A minibinder against a CENP-V/GFA domain-containing protein

The starting design was a 72-residue minibinder that draped a long loop, running between two helices, across a CENP-V/GFA domain-containing protein from Pseudomonadota. All structures and changes in binding described here were computed rather than measured.

Target sequence: MAPQSVKHQGGCLCGEVRFDAIGYPRAVFHCHCASCRRHTAAAVATFAVFPTAPEKFRWSGRAQPGRYQSSPGVTRSFCRRCGTPLAYQALKYPGEIHLNIGAFDHPEALVPTAHFFTAERIPWFDTADSLPRHLHDTAGPVPEEKWGGDEA

Starting design: QSFSANYSPAELAEARRLRRLYPNAPGGDHHGRDRTEPKELTDEEADRQDLLNQIIADMYEYAAKHGLTDPQ

The two are predicted to dock like this:
Amino acid sequence: MAPQSVKHQGGCLCGEVRFDAIGYPRAVFHCHCASCRRHTAAAVATFAVFPTAPEKFRWSGRAQPGRYQSSPGVTRSFCRRCGTPLAYQALKYPGEIHLNIGAFDHPEALVPTAHFFTAERIPWFDTADSLPRHLHDTAGPVPEEKWGGDEA
Amino acid sequence: QSFSANYSPAELAEARRLRRLYPNAPGGDHHGRDRTEPKELTDEEADRQDLLNQIIADMYEYAAKHGLTDPQ
């Protein structure tokens, strides 16, 4: 009997901001867009996506992350003490947190499946894989559905 | 009982407004336009954004469980 609830842990360089992410990620991907490259100061940013429901995700360290609104409806999280870029959240992806793969204690289990925004890729940087490459965002979105709110 | 018992009417109204302003999009899009007035959020602003994000997520989850298709 083995419920396969895997616990992933990670945090910033200095240890002040930590997180727990429970279960399998919804997605793991490389993002080449300029905003992600600037926030992480890296040639590409790699994310693992988890639900934000309290039983699936929590900030578990001594400090909360700083939150930077980089554009309307988008928040990028970082450690106020050491600067580590930690996460991306957006209102158009409600209930999700996109965690920078480099912040996980054991990132080897979080294997990317795609590249996004390769139209913005630095021309001298690529990876040695055959994963799907999307010029812009994606082929695998949350379905667009109309929503009835509180009418029930 | 609905999930609306967990949130104030003002919170629900703002969440509905934000859901209409930022509808679900094809996934993976981290690209944002840098023209906005970017800023570090206060802890209070960030907590409120997190709350509204969760309310919107709950609205979509509720609709999916109950076969609802139209926001009102």

In the binder's loop, His30 sat among the target's Phe29, Cys31, Cys36, Phe47, Tyr88 and His98, while Asp29 paired with target Lys92. Further along, the backbone of Lys39 and Leu41 hydrogen-bonded to the target strand bearing Gln69 and Arg67. The binder's second helix lay over target Leu91 and Pro94, and its Asp43 and Asp50 formed salt bridges with target Arg80 and Arg67. Each mutant was made from, and compared with, the best design up to that point, called the parent sequence.

1. Within the binder, changing glycine 27 to aspartate, arginine 33 to aspartate, proline 38 to alanine and threonine 69 to serine increased its predicted affinity. In the loop, Arg33 had only grazed target Ser70, whereas Asp33 hydrogen-bonded to target Ser35 and Ser70 and formed a salt bridge with Arg76. A carboxylate plausibly suited this patch of hydroxyls and positive charge. Contacts changed little at the other replaced positions, although their contributions could not be separated. The mutant became the parent sequence.

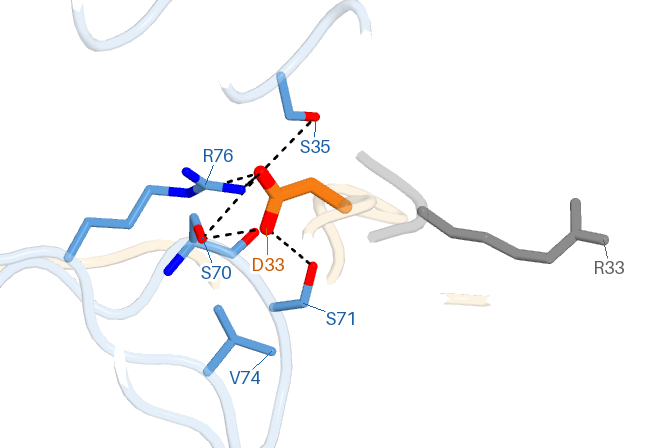
Arginine 33 to aspartate, with the old side chain gray, the new one orange, and target residues including Ser35, Ser70 and Arg76 blue. Throughout, dashed lines are the polar contacts of just the one model drawn; the discussion ignores those that don't recur across predictions.

2. With glutamate 37 to glycine and lysine 39 to arginine, modelled binding improved. Both loop positions kept their backbone hydrogen bonds to target Gln69, but gave up packing against target Pro72 and Gln69, respectively. Elsewhere, binder His30 gained contact with target Cys36 and Tyr88 as binder His31 withdrew from Phe29, Cys31 and Cys36. The local contacts did not explain the gain. Both replacements were carried forward.

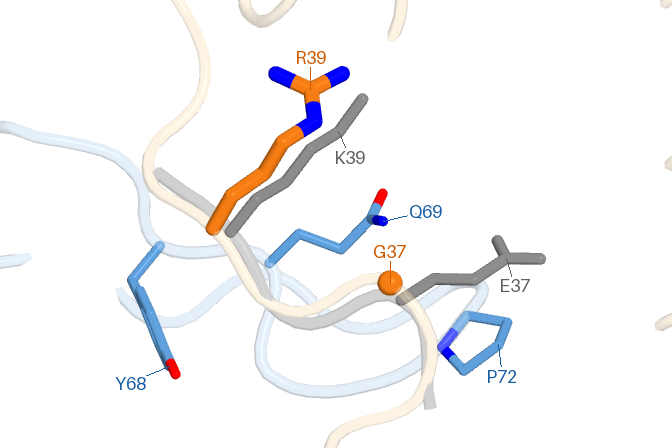
Lysine 39 to arginine and glutamate 37 to glycine, with target Tyr68, Gln69 and Pro72.

3. With arginine 20 to glutamate, arginine 35 to leucine, threonine 36 to serine and glutamine 49 to methionine, the binder was predicted to bind more tightly. Loop residue Arg35 had lain near target Arg38; Leu35 removed that like-charge pairing and rested against target Ser70, though a backbone hydrogen bond was lost. Met49, in the second helix, settled on target Leu91, which glutamine had only brushed. Ser36 lost contact with target Pro72, and position 20 stayed outside the interface. Less repulsion and better hydrophobic packing may both have helped. This mutant became the parent sequence.

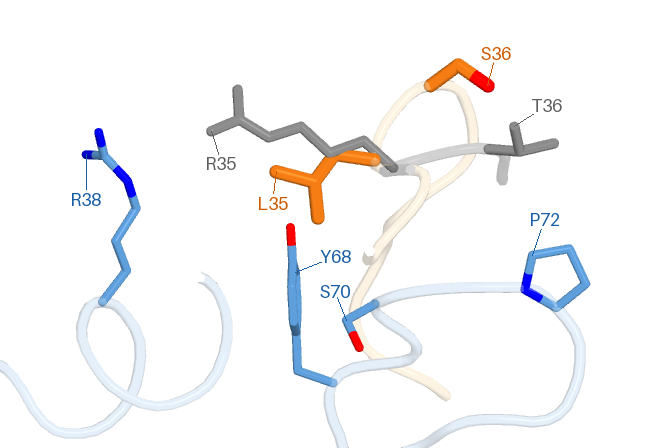
Arginine 35 to leucine and threonine 36 to serine, with target Arg38, Ser70 and Pro72.

4. In the mutant carrying leucine 18 to methionine and histidine 30 to tyrosine, the computed grip on the target loosened. Met18, in the first helix, touched target Leu91 as leucine had. Tyr30, however, left the histidine's pocket of aromatic residues and cysteines to lie against target Phe117, and binder Pro26 lost its contacts. The larger ring probably fitted poorly and displaced the loop. The parent sequence was kept.

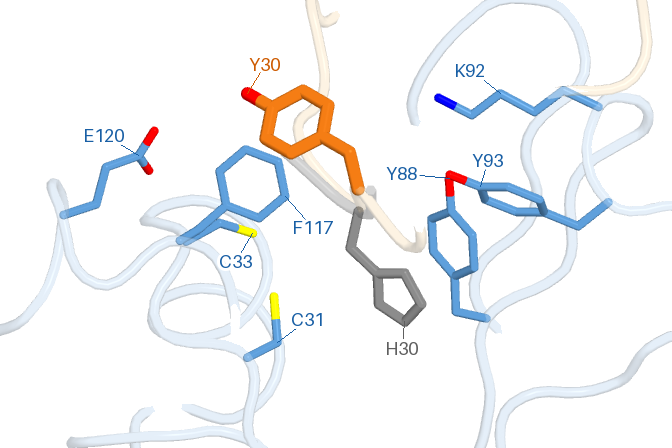
Histidine 30 to tyrosine, with target Cys31, Tyr88, Tyr93 and Phe117.

5. Changing histidine 30 to phenylalanine and alanine 57 to tyrosine greatly decreased predicted affinity. Phe30 still touched target Phe29 and His98, but lost the cysteine contacts and could not reproduce the imidazole's hydrogen bond to His98. Tyr57, in the second helix, kept contact with target Pro94 and added Gly95. An aromatic ring alone seemed insufficient at position 30, although Tyr57 may have shared in the loss. Neither replacement was retained.

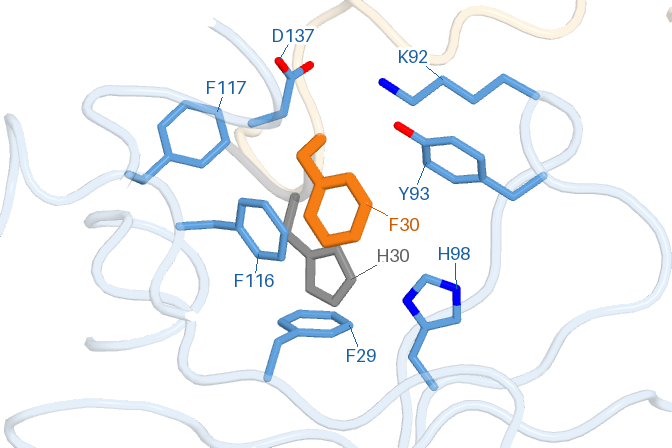
Histidine 30 to phenylalanine, with target Phe29, Tyr93, His98 and Phe117.

6. With histidine 30 to tyrosine and aspartate 50 to tyrosine, modelled binding weakened. Tyr30 again lay against target Phe117 outside the pocket. In the second helix, Tyr50 exchanged the salt bridge to target Arg67 for contact with Thr52 and Gln89, including a hydrogen bond to the threonine's backbone. These additions apparently did not make up for the losses, and the parent sequence stood.

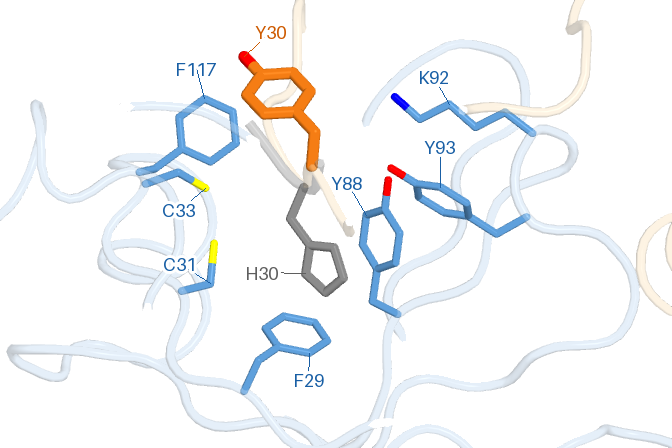
Histidine 30 to tyrosine, with target Phe29, Cys31, Tyr88 and Phe117.

7. With glycine 28 to tyrosine, aspartate 29 to tyrosine, histidine 30 to methionine and aspartate 33 to tryptophan, the binder was expected to bind far less tightly. Tyr29 took over part of the histidine's pocket, leaving Met30 with scant contact and Tyr28 with no steady partner. The salt bridges to target Lys92 and Arg76 disappeared, and Trp33 lay against target Ala34 and Arg38. Bulk seemed a poor substitute for the loop's polar network, and the mutant was set aside.

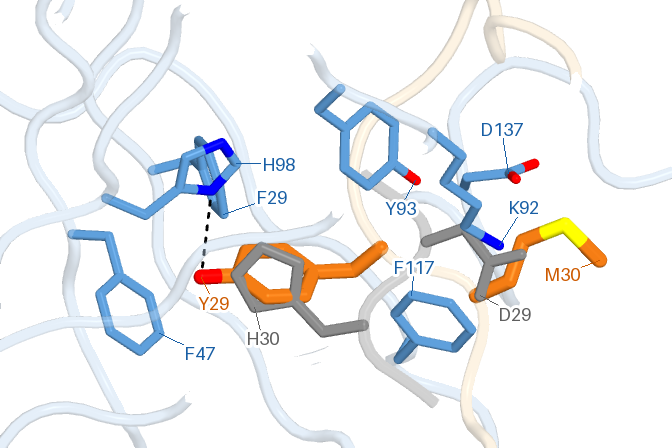
Histidine 30 to methionine and aspartate 29 to tyrosine, with the old binder overlaid on the new pose and target Phe29, Lys92 and His98 shown.

8. For the mutant combining proline 23 to alanine, aspartate 27 to proline, glutamate 40 to isoleucine and glutamine 54 to threonine, the predicted grip loosened. Ile40 lay against target Tyr68 and Phe78 but forfeited the salt bridge to Arg80. Pro27 lost the backbone hydrogen bonds to target Thr138, and the shorter Thr54 no longer reached target Thr52. Position 23 had hardly been involved. The polar losses probably outweighed the added packing, and the parent sequence remained.

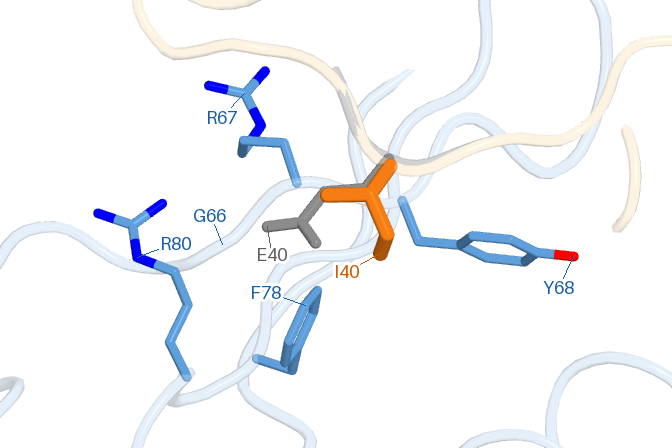
Glutamate 40 to isoleucine, with target Tyr68, Phe78 and Arg80.

9. Changing alanine 25 to valine, glycine 28 to glutamine, histidine 30 to phenylalanine and alanine 38 to leucine sharply decreased computed affinity. The binder shifted on the target, and Phe30 found no lasting contact. Positions 25 and 28 lost their backbone hydrogen bonds to target Lys92 and Tyr93, while Leu38 kept target Ser70 but lost Tyr68. Every replacement enlarged a loop residue, suggesting that together they exceeded the available room. None was kept.

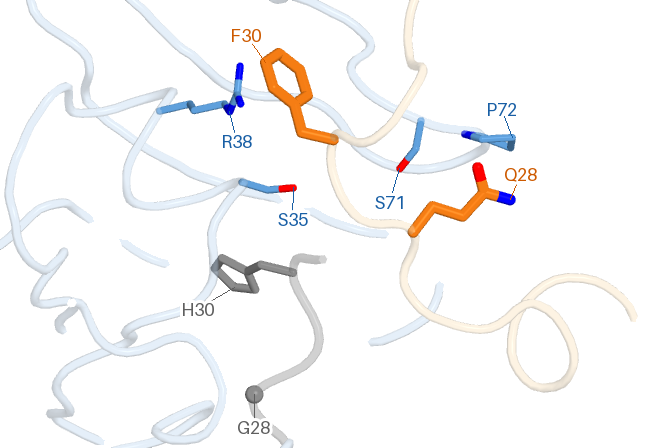
Histidine 30 to phenylalanine and glycine 28 to glutamine, with the old binder overlaid on the new pose and target Ser35, Arg38 and Ser71 shown.

10. With aspartate 27 to proline, aspartate 33 to proline, glutamate 40 to isoleucine and methionine 49 to alanine, predicted binding weakened. Asp33 had engaged target Ser35, Ser70, Ser71 and Arg76, whereas Pro33 merely skimmed Ser35. Pro27 touched target Thr138 without hydrogen bonding, Ile40 again lost target Arg80, and Ala49 fell short of target Leu91. Any of these losses could have contributed. The parent sequence was unchanged.

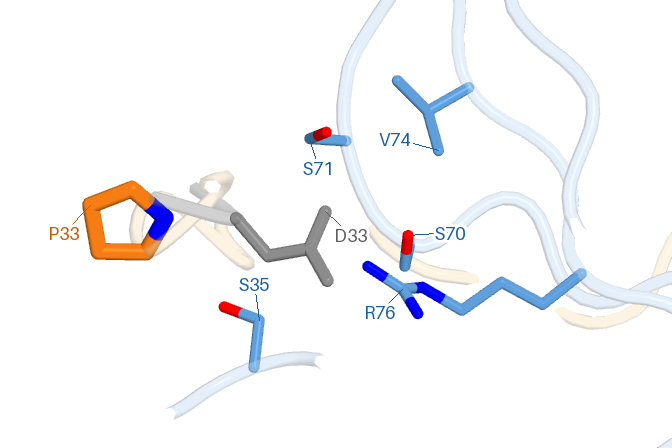
Aspartate 33 to proline, with target Ser35, Ser70, Ser71 and Arg76.

11. With asparagine 53 to phenylalanine and glutamine 54 to valine, the binder was modelled as binding far less tightly. From the second helix, Asn53 had hydrogen-bonded to the backbone of target Ala90 and Gly95, and Gln54 to target Thr52. Phe53 offered only packing against target Gln89, Ala90 and Leu91, and Val54 made no steady contact. This surface appeared to need polar partners despite its hydrophobic side chains. Both replacements were dropped.

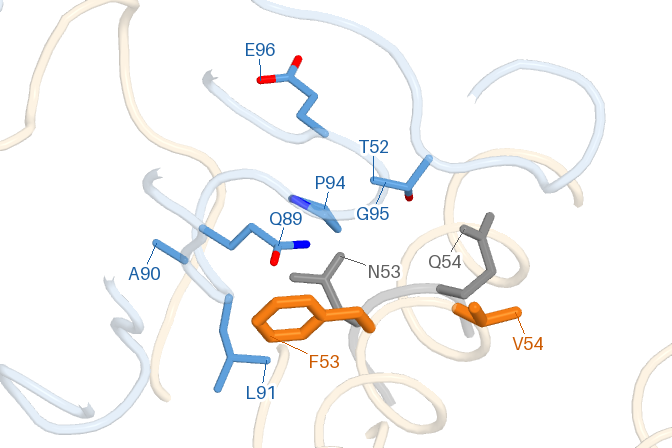
Asparagine 53 to phenylalanine and glutamine 54 to valine, with target Thr52, Ala90 and Gly95.

12. In the mutant with leucine 35 to arginine and lysine 65 to glutamate, the computed grip loosened greatly. Arg35 regained its backbone hydrogen bond with target Ser70 but again brought positive charge near target Arg38, and binder Pro26 and Asp27 lost contacts. Position 65, in the second helix, had no steady target partner in either form. Repulsion would agree with mutant 3, although position 35 was not changed alone in either case. The parent sequence was kept.

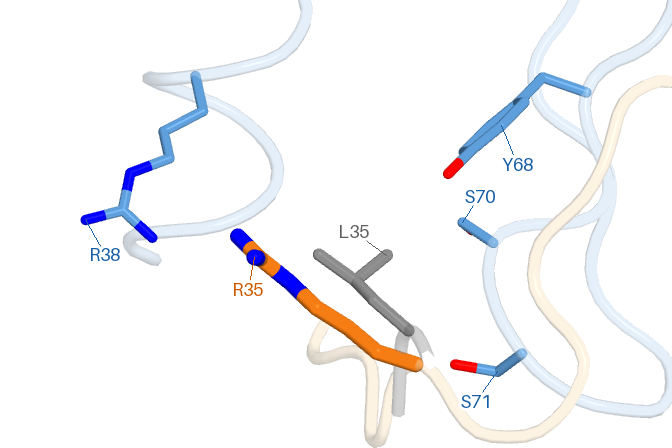
Leucine 35 to arginine, with target Arg38, Tyr68 and Ser70.

13. Changing histidine 30 to tyrosine, arginine 39 to methionine, leucine 41 to phenylalanine and asparagine 53 to aspartate greatly decreased predicted affinity. Tyr30 lost the target cysteines and the hydrogen bond to His98. Met39 and Phe41 lost their backbone pairing with target Gln69 and Arg67. Asp53 still bonded to target Gly95 but not Ala90, perhaps because a carboxylate lacks the amide's hydrogen-bond donor. With so many changes, no single cause stood out. The mutant was not carried forward.

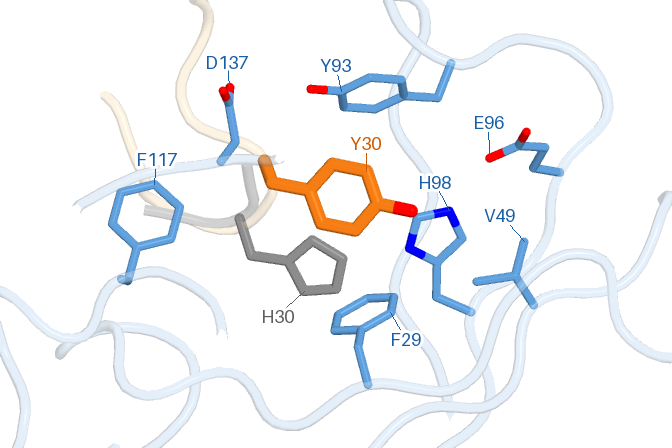
Histidine 30 to tyrosine, with target Phe29, Tyr93, His98 and Asp137.

14. With aspartate 29 to proline and alanine 38 to valine, modelled binding weakened sharply. Pro29 lay against target Phe29 and Phe116, giving up the salt bridge to Lys92. The backbone hydrogen bonds to target Tyr88, Lys92 and Tyr93 passed from position 29 to binder His30, suggesting that the loop had slipped out of register. Val38 kept the same partners as alanine. The parent sequence stood.

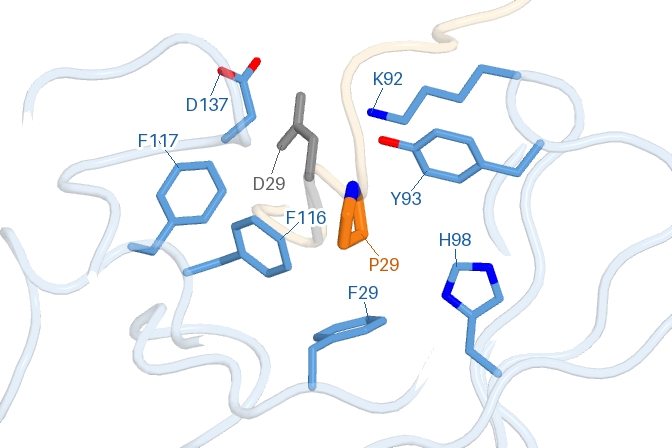
Aspartate 29 to proline, with target Phe29, Lys92, Tyr93 and Phe116.

15. With proline 23 to methionine, glycine 28 to serine, aspartate 33 to proline and alanine 38 to proline, the binder was predicted to bind far less tightly. Met23 made fuller contact with target Lys92, but Ser28 lost the backbone hydrogen bond to target Tyr93, Pro33 lost the aspartate's whole network, and Pro38 lost target Ser70. Removing a glycine and relocating prolines may also have disfavored the loop's bound shape. No replacement was retained.

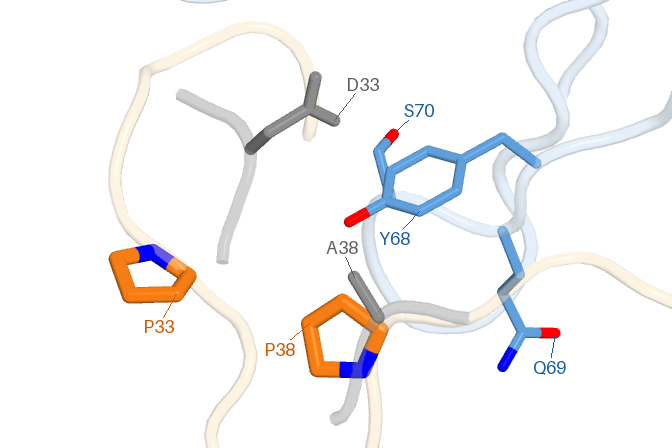
Aspartate 33 to proline and alanine 38 to proline, with the old binder overlaid on the new pose and target Tyr68, Gln69 and Ser70 shown.

16. For the mutant bearing tyrosine 22 to methionine, glycine 28 to tryptophan, alanine 38 to methionine and leucine 41 to glutamine, the predicted grip loosened greatly. In the parent sequence, Tyr22 had rested on target Pro72, Gly73 and Leu91, Gly28 had bonded to target Tyr93, and Ala38 and Leu41 had lined the target strand. The mutant could not be placed reliably on the target, so its contacts offered no explanation. It was set aside.

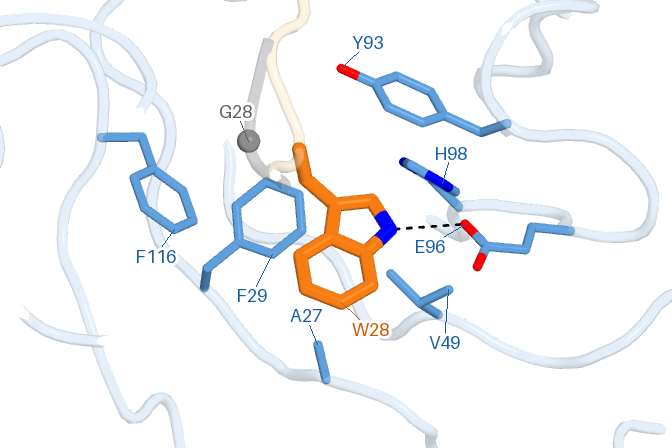
Glycine 28 to tryptophan, with target Phe29, Tyr93, His98 and Phe116.

The best design overall was mutant 3, which carried all the replacements of mutants 1, 2 and 3. It was predicted to bind far better than the starting design, and its interface was modelled with confidence.

Final design: QSFSANYSPAELAEARRLRELYPNAPDGDHHGDDLSGARELTDEEADRMDLLNQIIADMYEYAAKHGLSDPQ

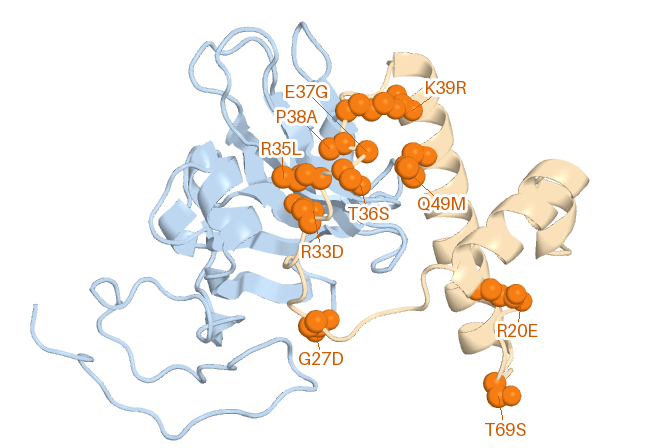
The whole final complex, with the target pale blue, the binder pale orange, and side chains that differ from the start as orange spheres.

Against this target, the predictions favored a closely fitted, largely polar loop supported by a helix. In the loop, they favored histidine at position 30 for the aromatic, cysteine-lined pocket, and acidic residues at 29, 33 and 40 opposite target Lys92, Arg76 and Arg80. They also favored small residues at 25, 28 and 38, an uncharged residue at 35 near target Arg38, and intact backbone pairing at 39 and 41. In the second helix, the preferred pattern was methionine at 49 against target Leu91, aspartate at 50 opposite target Arg67, and hydrogen-bonding amides at 53 and 54. Because replacements always came in groups, each preference remained an inference. The predictions weighed against tyrosine, phenylalanine or methionine at 30, proline at 27, 29 or 33, any side chain at 28, and trading salt bridges or hydrogen bonds for hydrophobic bulk.